# Antibody substitutions against Migration and invasion enhancer 1

The target is Migration and invasion enhancer 1, a small protein associated with tumor cell migration. The binder, an antibody Fv, faces a site made of an N-terminal loop, two helix ends, a short hairpin and a loop toward the C-terminus.

Target sequence: MSGEPGPTSEAPPPGEIEPGSGVRIVVEYCEPCGFEATYLELASAVKEQYPGIEIESRLGGTGAFEIEINGQLVFSKLENGGFPYEKDLIEAIRRASNGEPLEKITNSRPPCVIL

Starting antibody: VH: EVQLVESGGGLVQPGGSLRLSCAASGFTFSRYAMNWVRQAPGKGLEWVGEIESKIHDGTTHYAESVKGRFTISRDDSKNSLYLQMNSLKTEDTAVYYCARTALYRSRSSPYLRALHPWGQGTTVTVSS VL: DIVMTQTPLSLSVTPGQPASISCKSSQSLVDLAGGNYLNWVLQKPGQSPQRLIYEASTRFSGVPDRFSGSGSGTDFTLKISRVEAEDVGVYYCMQSLGRFTFGQGTKLEIK

Co-folded model of the target and the binder:
Amino acid sequence: MSGEPGPTSEAPPPGEIEPGSGVRIVVEYCEPCGFEATYLELASAVKEQYPGIEIESRLGGTGAFEIEINGQLVFSKLENGGFPYEKDLIEAIRRASNGEPLEKITNSRPPCVIL
Amino acid sequence: EVQLVESGGGLVQPGGSLRLSCAASGFTFSRYAMNWVRQAPGKGLEWVGEIESKIHDGTTHYAESVKGRFTISRDDSKNSLYLQMNSLKTEDTAVYYCARTALYRSRSSPYLRALHPWGQGTTVTVSS
Amino acid sequence: DIVMTQTPLSLSVTPGQPASISCKSSQSLVDLAGGNYLNWVLQKPGQSPQRLIYEASTRFSGVPDRFSGSGSGTDFTLKISRVEAEDVGVYYCMQSLGRFTFGQGTKLEIK
């Protein structure tokens, strides 16, 4: 049993966990593409809503802006063509922290299209 | 040590209203989603609704059978959960339980959820 | 809502004999990560419901190992290897993928 302080410093009974603990987000994005500003904005919004949450980035391939929650891909710019809305990521985190199933985020800011 | 105690049940006429309370102790109430579950006489369990924790803005969800008639609220300063029941029908006759959404470790998903603990229940009878 | 269907609705078992309860869901209870959102709950006579199993097969602390759960997706089974008198009550499966819903319950009695 760990005595480590912080958001999970108190260990729950075996098997049971404190709500919100253990949610970890990784954003894999193309740094040379200039996506760092988008990542920082998104991470700031997430941290404002969930202080102390684990959110981090790693270098991604060309055009990547890929978001994982606990190792499961929930958003892919490579698949969707755009960037995620903050509200949709915050909802995915809410679901994860409540023990609700993870679902893919399919809404994205689409390219401008003339109808 | 973790306890939930319901109160406020009773006899009410169809079309009437009743408010149930659930007092929580032994855990940090504000961190947990809370549920109402009912059981009609001789029948099985039916989920009534939930209210999310304060950090998720206390969003509520309801079973279709009660939507628009029942309202779940919470007062985290009093460690209390409430169920306001309006426009009551005879079909609402049941034992009403409050239950906490507890989270459990999973290798496959971030968490799995279950209901623990349950209160002892409070009886609502809707009868002319 | 996800419909949960239990069979049988009633069992009468000689002490020491096995019991088996089936639960089927109207849709898969597996999420993106492969987790099965299926719980088993026991309500003993005159008592509030109590937890038995989560994630289809994981026993809660204090649950005897004669209880075992299996299955995935839409088909789930609870087994009691040797039924004891204290096992009488009504067994419910419950899905936690969406809004919680319960099976109809299976009443276990001793012959």

Every structure and effect here is computed, and none has experimental confirmation. Numbering is sequential along each chain, and antibody residues are marked heavy or light.

## Heavy R105H

What is the expected effect of heavy R105H on binding?

Result: Essentially none is expected.

In CDR-H3, histidine keeps arginine's backbone-to-backbone hydrogen bond with target G15 and still rests against target I17. Neither contact requires a charge, which may explain the tolerance. The starting design remains the running best.

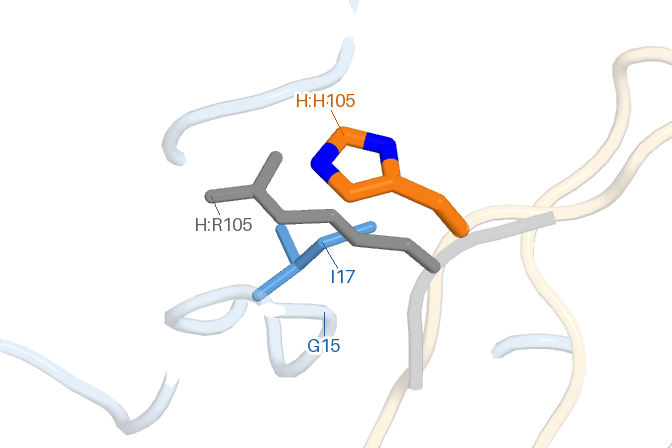
Heavy R105H beside target G15 and I17, with the old side chain gray, the new one orange and target residues blue. In every panel, a dashed line is a polar contact in that particular model; some don't hold up in repeat predictions, and the text doesn't count them.

## Heavy Y111A and light L32S

What do heavy Y111A and light L32S do to the predicted strength of the complex?

Result: Nothing notable, and neither is kept.

Heavy Y111 lies against target I17, V23 and A96 and hydrogen-bonds to the target S21 backbone, while light L32 covers target L102, E103 and K104. Their small replacements only graze the target. The contacts do not explain why this costs so little.

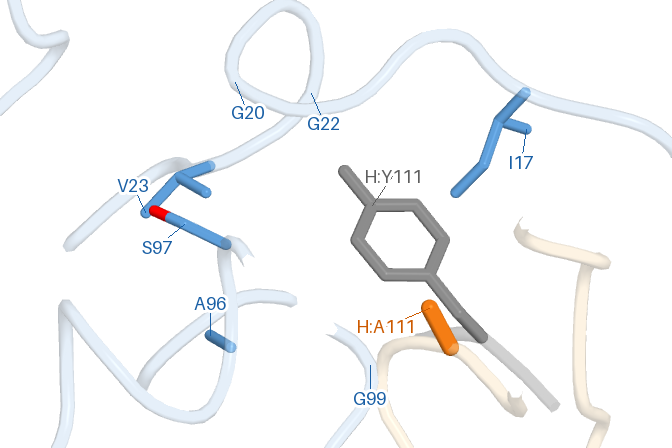
Heavy Y111A among target I17, G22, V23, A96 and G99.

## Light L97Y

Does light L97Y give the target a stronger partner than the running best?

Result: Yes, a far stronger one is predicted, and it becomes the running best.

This CDR-L3 tyrosine keeps leucine's contact with target P101 and adds a hydrogen bond to target E103. Aromatic rings sit well against proline, so a ring tipped with a hydroxyl plausibly suits both neighbors. Elsewhere, light D31 gains a hydrogen bond to the target L102 backbone, and heavy I55 and H56 gain contacts with target Y50.

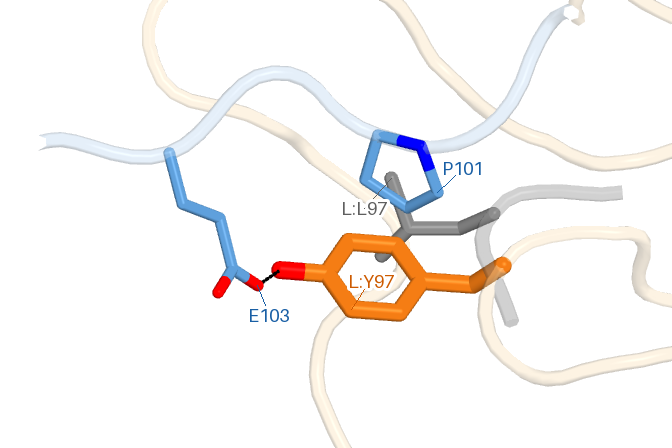
Light L97Y with target P101 and E103.

## Heavy E52Y and R105Q

Does the heavy E52Y and R105Q mutant bind more tightly or more loosely than the running best?

Result: More loosely, according to the prediction, so it is set aside.

Heavy E52, in CDR-H2, forms a salt bridge with target R94 and a hydrogen bond with target N98. Tyrosine hydrogen-bonds to target R94 and E100 but lacks the charge, and light R99 also loses its salt bridge to target E100. Heavy Q105 preserves the backbone bond to target G15, making the lost charge pairs the likelier cause.

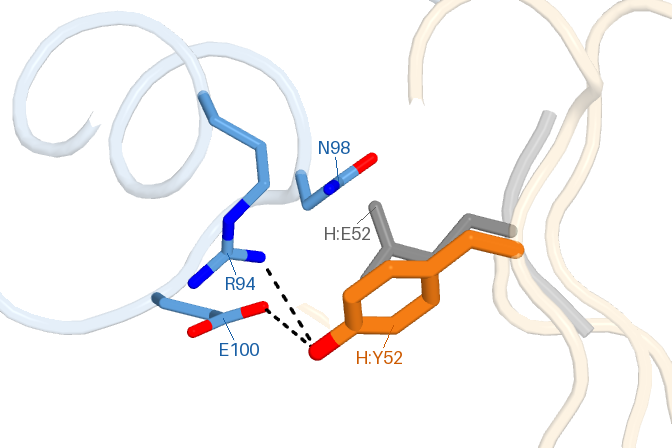
Heavy E52Y with target R94, N98 and E100.

## Heavy A33N and Y111P

Are heavy A33N and Y111P bad news for binding?

Result: No, they are predicted to be good news, and both join the running best.

In CDR-H1, asparagine hydrogen-bonds to target N98, where alanine has no lasting contact. In CDR-H3, proline gives up tyrosine's hydrogen bonds to the backbone of target S21 and G22 but stays against target I17 and G22. The new bond or a stiffer loop could be responsible, and this mutant cannot separate them.

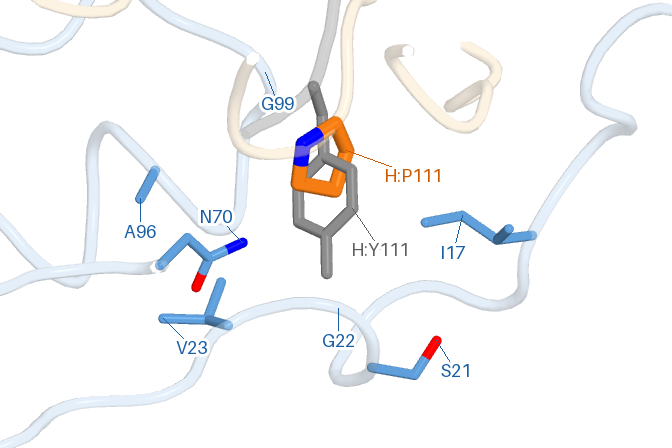
Heavy Y111P near target I17, S21, G22 and A96.

## Heavy Y32F and Y104W

How are heavy Y32F and Y104W expected to affect binding?

Result: They are expected to leave it about the same, and are not kept.

Heavy F32 still meets target P19, and heavy W104 still lies along target G15 and E16. Exchanging one aromatic ring for another seems to preserve what these positions supply.

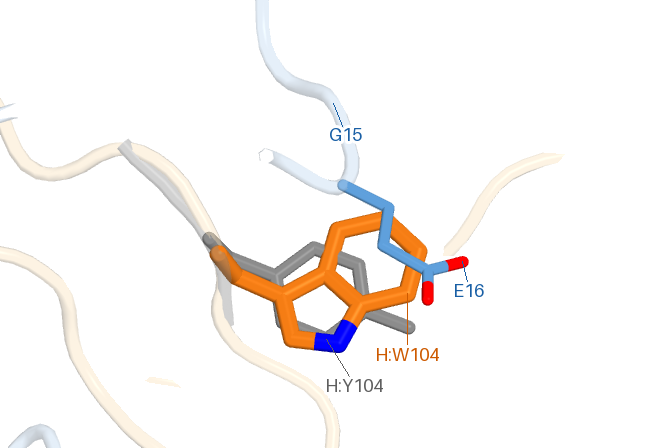
Heavy Y104W beside target G15 and E16.

## Heavy Y104W and R105E

What do heavy Y104W and R105E do to the modelled strength of the complex?

Result: Very little, so the running best stands.

Both positions retain their contacts with target G15, E16 and I17. The backbone bond at heavy 105 survives a charge reversal, suggesting that the main chain matters more here than the charge.

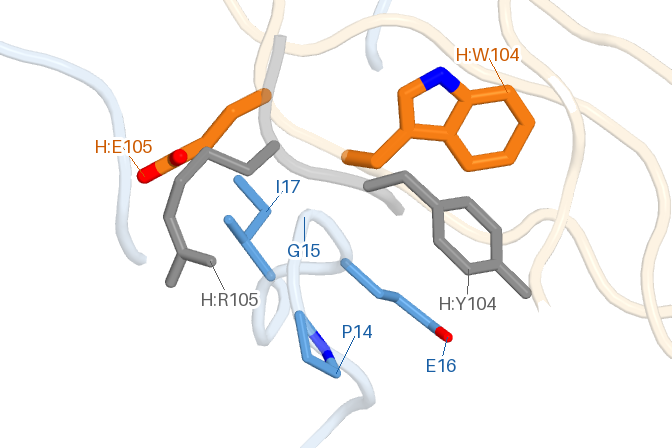
Heavy R105E and Y104W alongside target P14, G15, E16 and I17.

## Light L32S and S96I

Do light L32S and S96I give the target a stronger partner?

Result: No, an equivalent one is predicted, and neither is carried forward.

Serine at light 32 loses leucine's contacts with target L102, E103 and K104, and light I96 makes no stable contact. Heavy R113 trades its salt bridge with target E100 for a hydrogen bond to the target G99 backbone. Again, the lost contacts have surprisingly little effect.

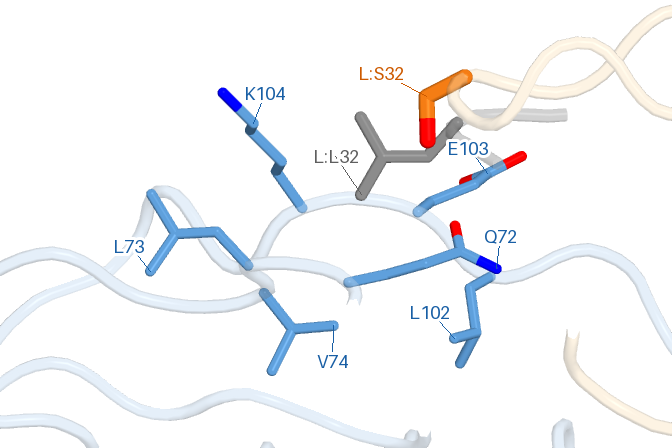
Light L32S facing target Q72, L102, E103 and K104.

## Light L32S and A33G

Does the light L32S and A33G mutant bind more tightly or more loosely than the running best?

Result: Neither; it is predicted to bind about as well and is not adopted.

In CDR-L1, serine hydrogen-bonds to target Q72, which glycine only brushes. Light D31 and Y37 lose hydrogen bonds to the target backbone. This loop appears to tolerate small side chains, though the contacts do not show why.

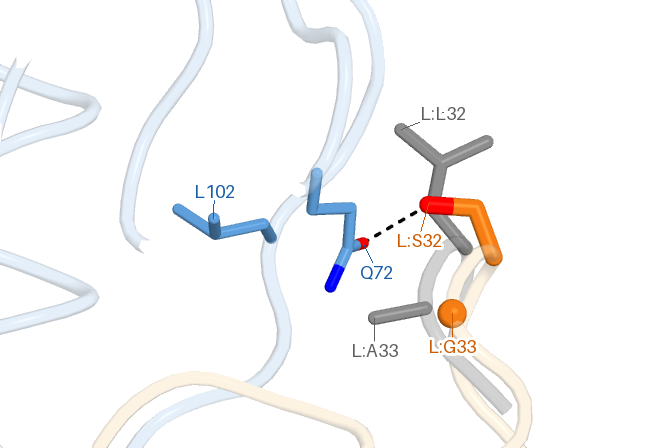
Light L32S and A33G near target Q72 and L102, with the old binder laid onto the new pose.

## Heavy Y104K and light L32H

Are heavy Y104K and light L32H bad news for binding?

Result: Yes, predicted binding is weaker, and both are dropped.

Lysine still touches target E16 but loses the ring's contact with target G15. Histidine only skims target Q72 and L102, and light D31 and Y37 again lose their hydrogen bonds. Similar light-chain losses are tolerated with serine, so the missing heavy-chain ring is a suspect, although histidine may also fit poorly.

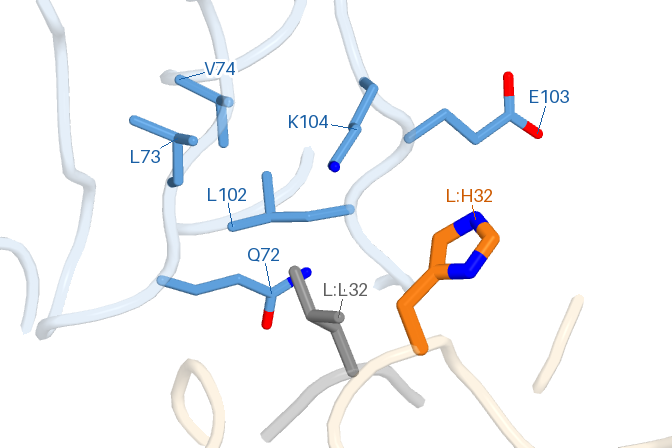
Light L32H facing target Q72, L102, E103 and K104.

## Light R59N

What effect is light R59N expected to have on binding?

Result: No appreciable effect is expected, and the running best is unchanged.

Neither arginine nor asparagine at this CDR-L2 position touches the target consistently, so there is probably little to gain or lose.

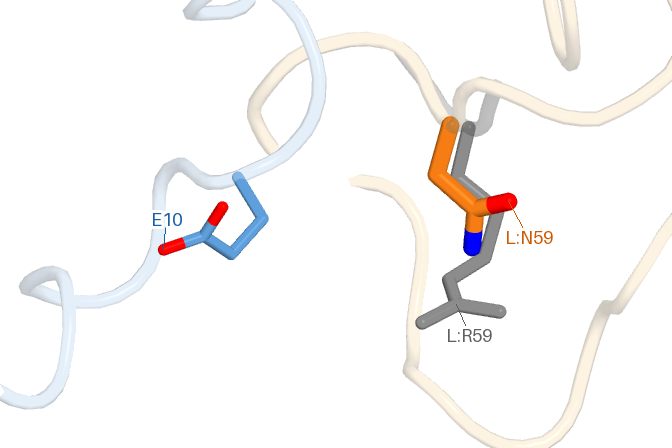
Light R59N with target E10.

## Heavy Y32R and H56A

What do heavy Y32R and H56A do to the strength of the complex?

Result: They are predicted to weaken it and are not kept.

Heavy R32 stays on target P19 and adds salt bridges to target E16 and E18. Alanine, however, removes heavy H56's hydrogen bonds to target Y50 and N98 and its packing against target Y50 and R94. That loss may outweigh the new charge pairs, which often contribute little when exposed to water.

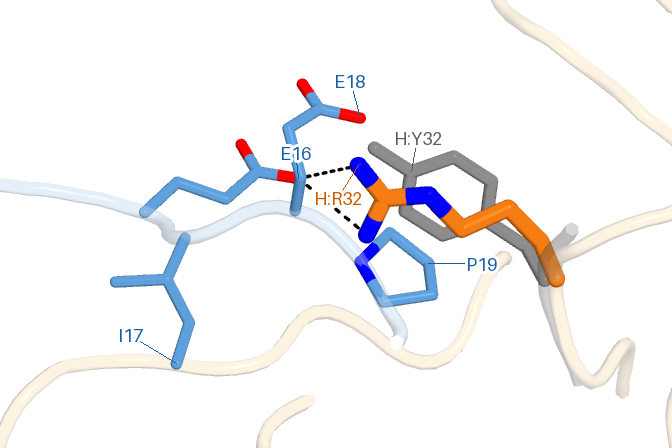
Heavy Y32R beside target E16, I17, E18 and P19.

## Heavy Y32L

Does heavy Y32L give the target a stronger partner than the running best?

Result: No, a comparable one is predicted, so tyrosine stays.

Leucine rests on target P19, as tyrosine, phenylalanine and arginine do. This contact apparently needs no aromatic ring.

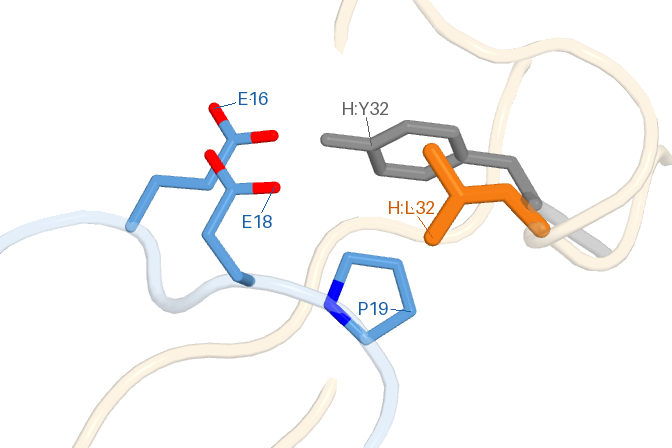
Heavy Y32L near target E16, E18 and P19.

## Heavy R107G and S109G

Does the heavy R107G and S109G mutant bind more tightly or more loosely?

Result: More tightly, by prediction, and it becomes the running best.

Before and after, heavy 107 has no persistent contact and heavy 109 only grazes target N70. Between them, heavy S108 gains a backbone hydrogen bond to target Q72. Glycine allows backbone angles that other residues resist, so the pair may let CDR-H3 settle more comfortably. Neither can be credited alone.

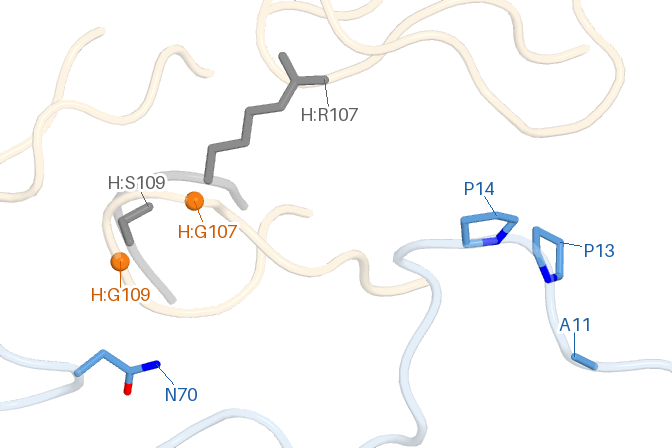
Heavy S109G and R107G with target A11, P13, P14 and N70.

## Heavy R105Y and R113Y

Are heavy R105Y and R113Y bad news for binding?

Result: Yes, predicted binding is far weaker, and the mutant is discarded.

Heavy Y105 still touches target I17 but loses the backbone bond to target G15 that histidine, glutamine and glutamate preserve. Heavy Y113 meets target N98 and G99, leaving acidic target E100 without this neighboring positive charge. Light L32 also loses its backbone bond to target L102. Either substitution, or both, could be responsible.

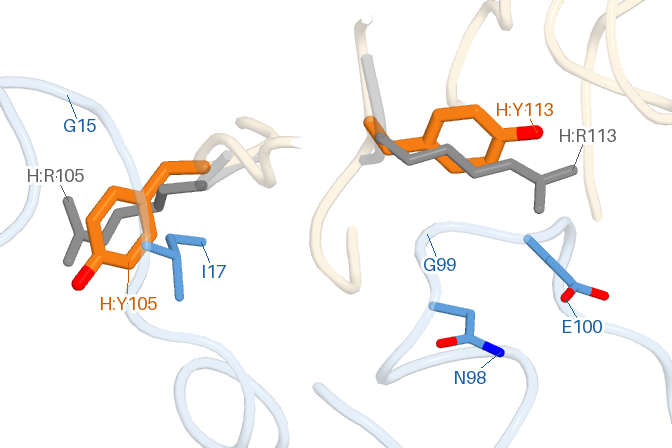
Heavy R105Y and R113Y with target G15, I17, N98, G99 and E100.

## Heavy R105Q

What is the expected effect of heavy R105Q alone?

Result: Binding is expected to stay about the same, so arginine remains.

Glutamine keeps the backbone bond to target G15 and the contact with target I17. This points to heavy E52Y as the liability in their earlier pairing, although the surrounding design has since changed.

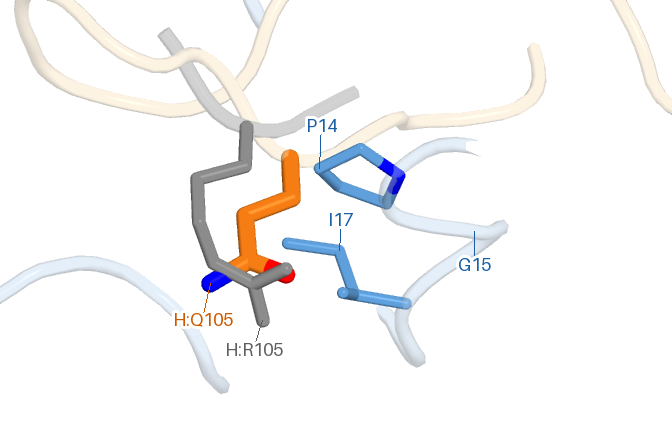
Heavy R105Q beside target P14, G15 and I17.

## What does this target want from a binder?

The overall best carries light L97Y with heavy A33N, R107G, S109G and Y111P. It is predicted to bind far better than the start, with a confidently modelled interface.

Final antibody: VH: EVQLVESGGGLVQPGGSLRLSCAASGFTFSRYNMNWVRQAPGKGLEWVGEIESKIHDGTTHYAESVKGRFTISRDDSKNSLYLQMNSLKTEDTAVYYCARTALYRSGSGPPLRALHPWGQGTTVTVSS VL: DIVMTQTPLSLSVTPGQPASISCKSSQSLVDLAGGNYLNWVLQKPGQSPQRLIYEASTRFSGVPDRFSGSGSGTDFTLKISRVEAEDVGVYYCMQSYGRFTFGQGTKLEIK

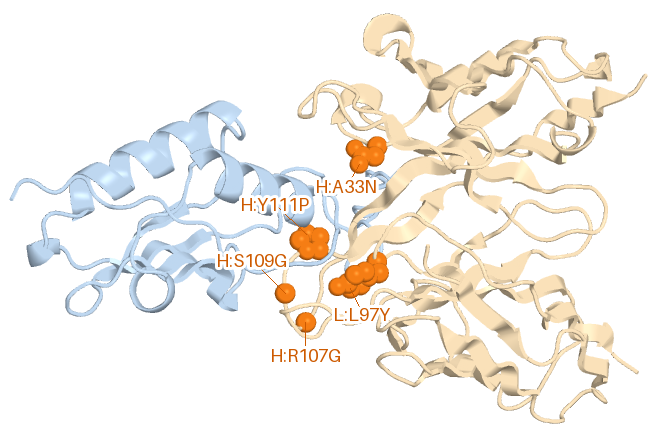
The whole final complex, with the target pale blue, the binder pale orange and side chains that differ from the start as orange spheres.

The predictions most clearly favor tyrosine at light 97, against target P101, although its hydrogen bond to target E103 is absent from the final model. Around target Y50, R94 and N98, they favor an acid at heavy 52 and histidine at heavy 56. Asparagine at heavy 33 and proline at heavy 111 are favored as a pair, as are glycines at heavy 107 and 109.

Along target G15 to I17, the favored designs keep backbone bonds from heavy 103 and 105, with an aromatic ring at heavy 104. Heavy 105 accepts varied polar side chains, heavy 32 accepts phenylalanine or leucine, and light 32 accepts serine.

The cautions all come from paired substitutions. With that limit, the predictions argue against removing the charge at heavy 52, truncating heavy H56, combining lysine at heavy 104 with histidine at light 32 and, above all, placing tyrosines at both heavy 105 and 113.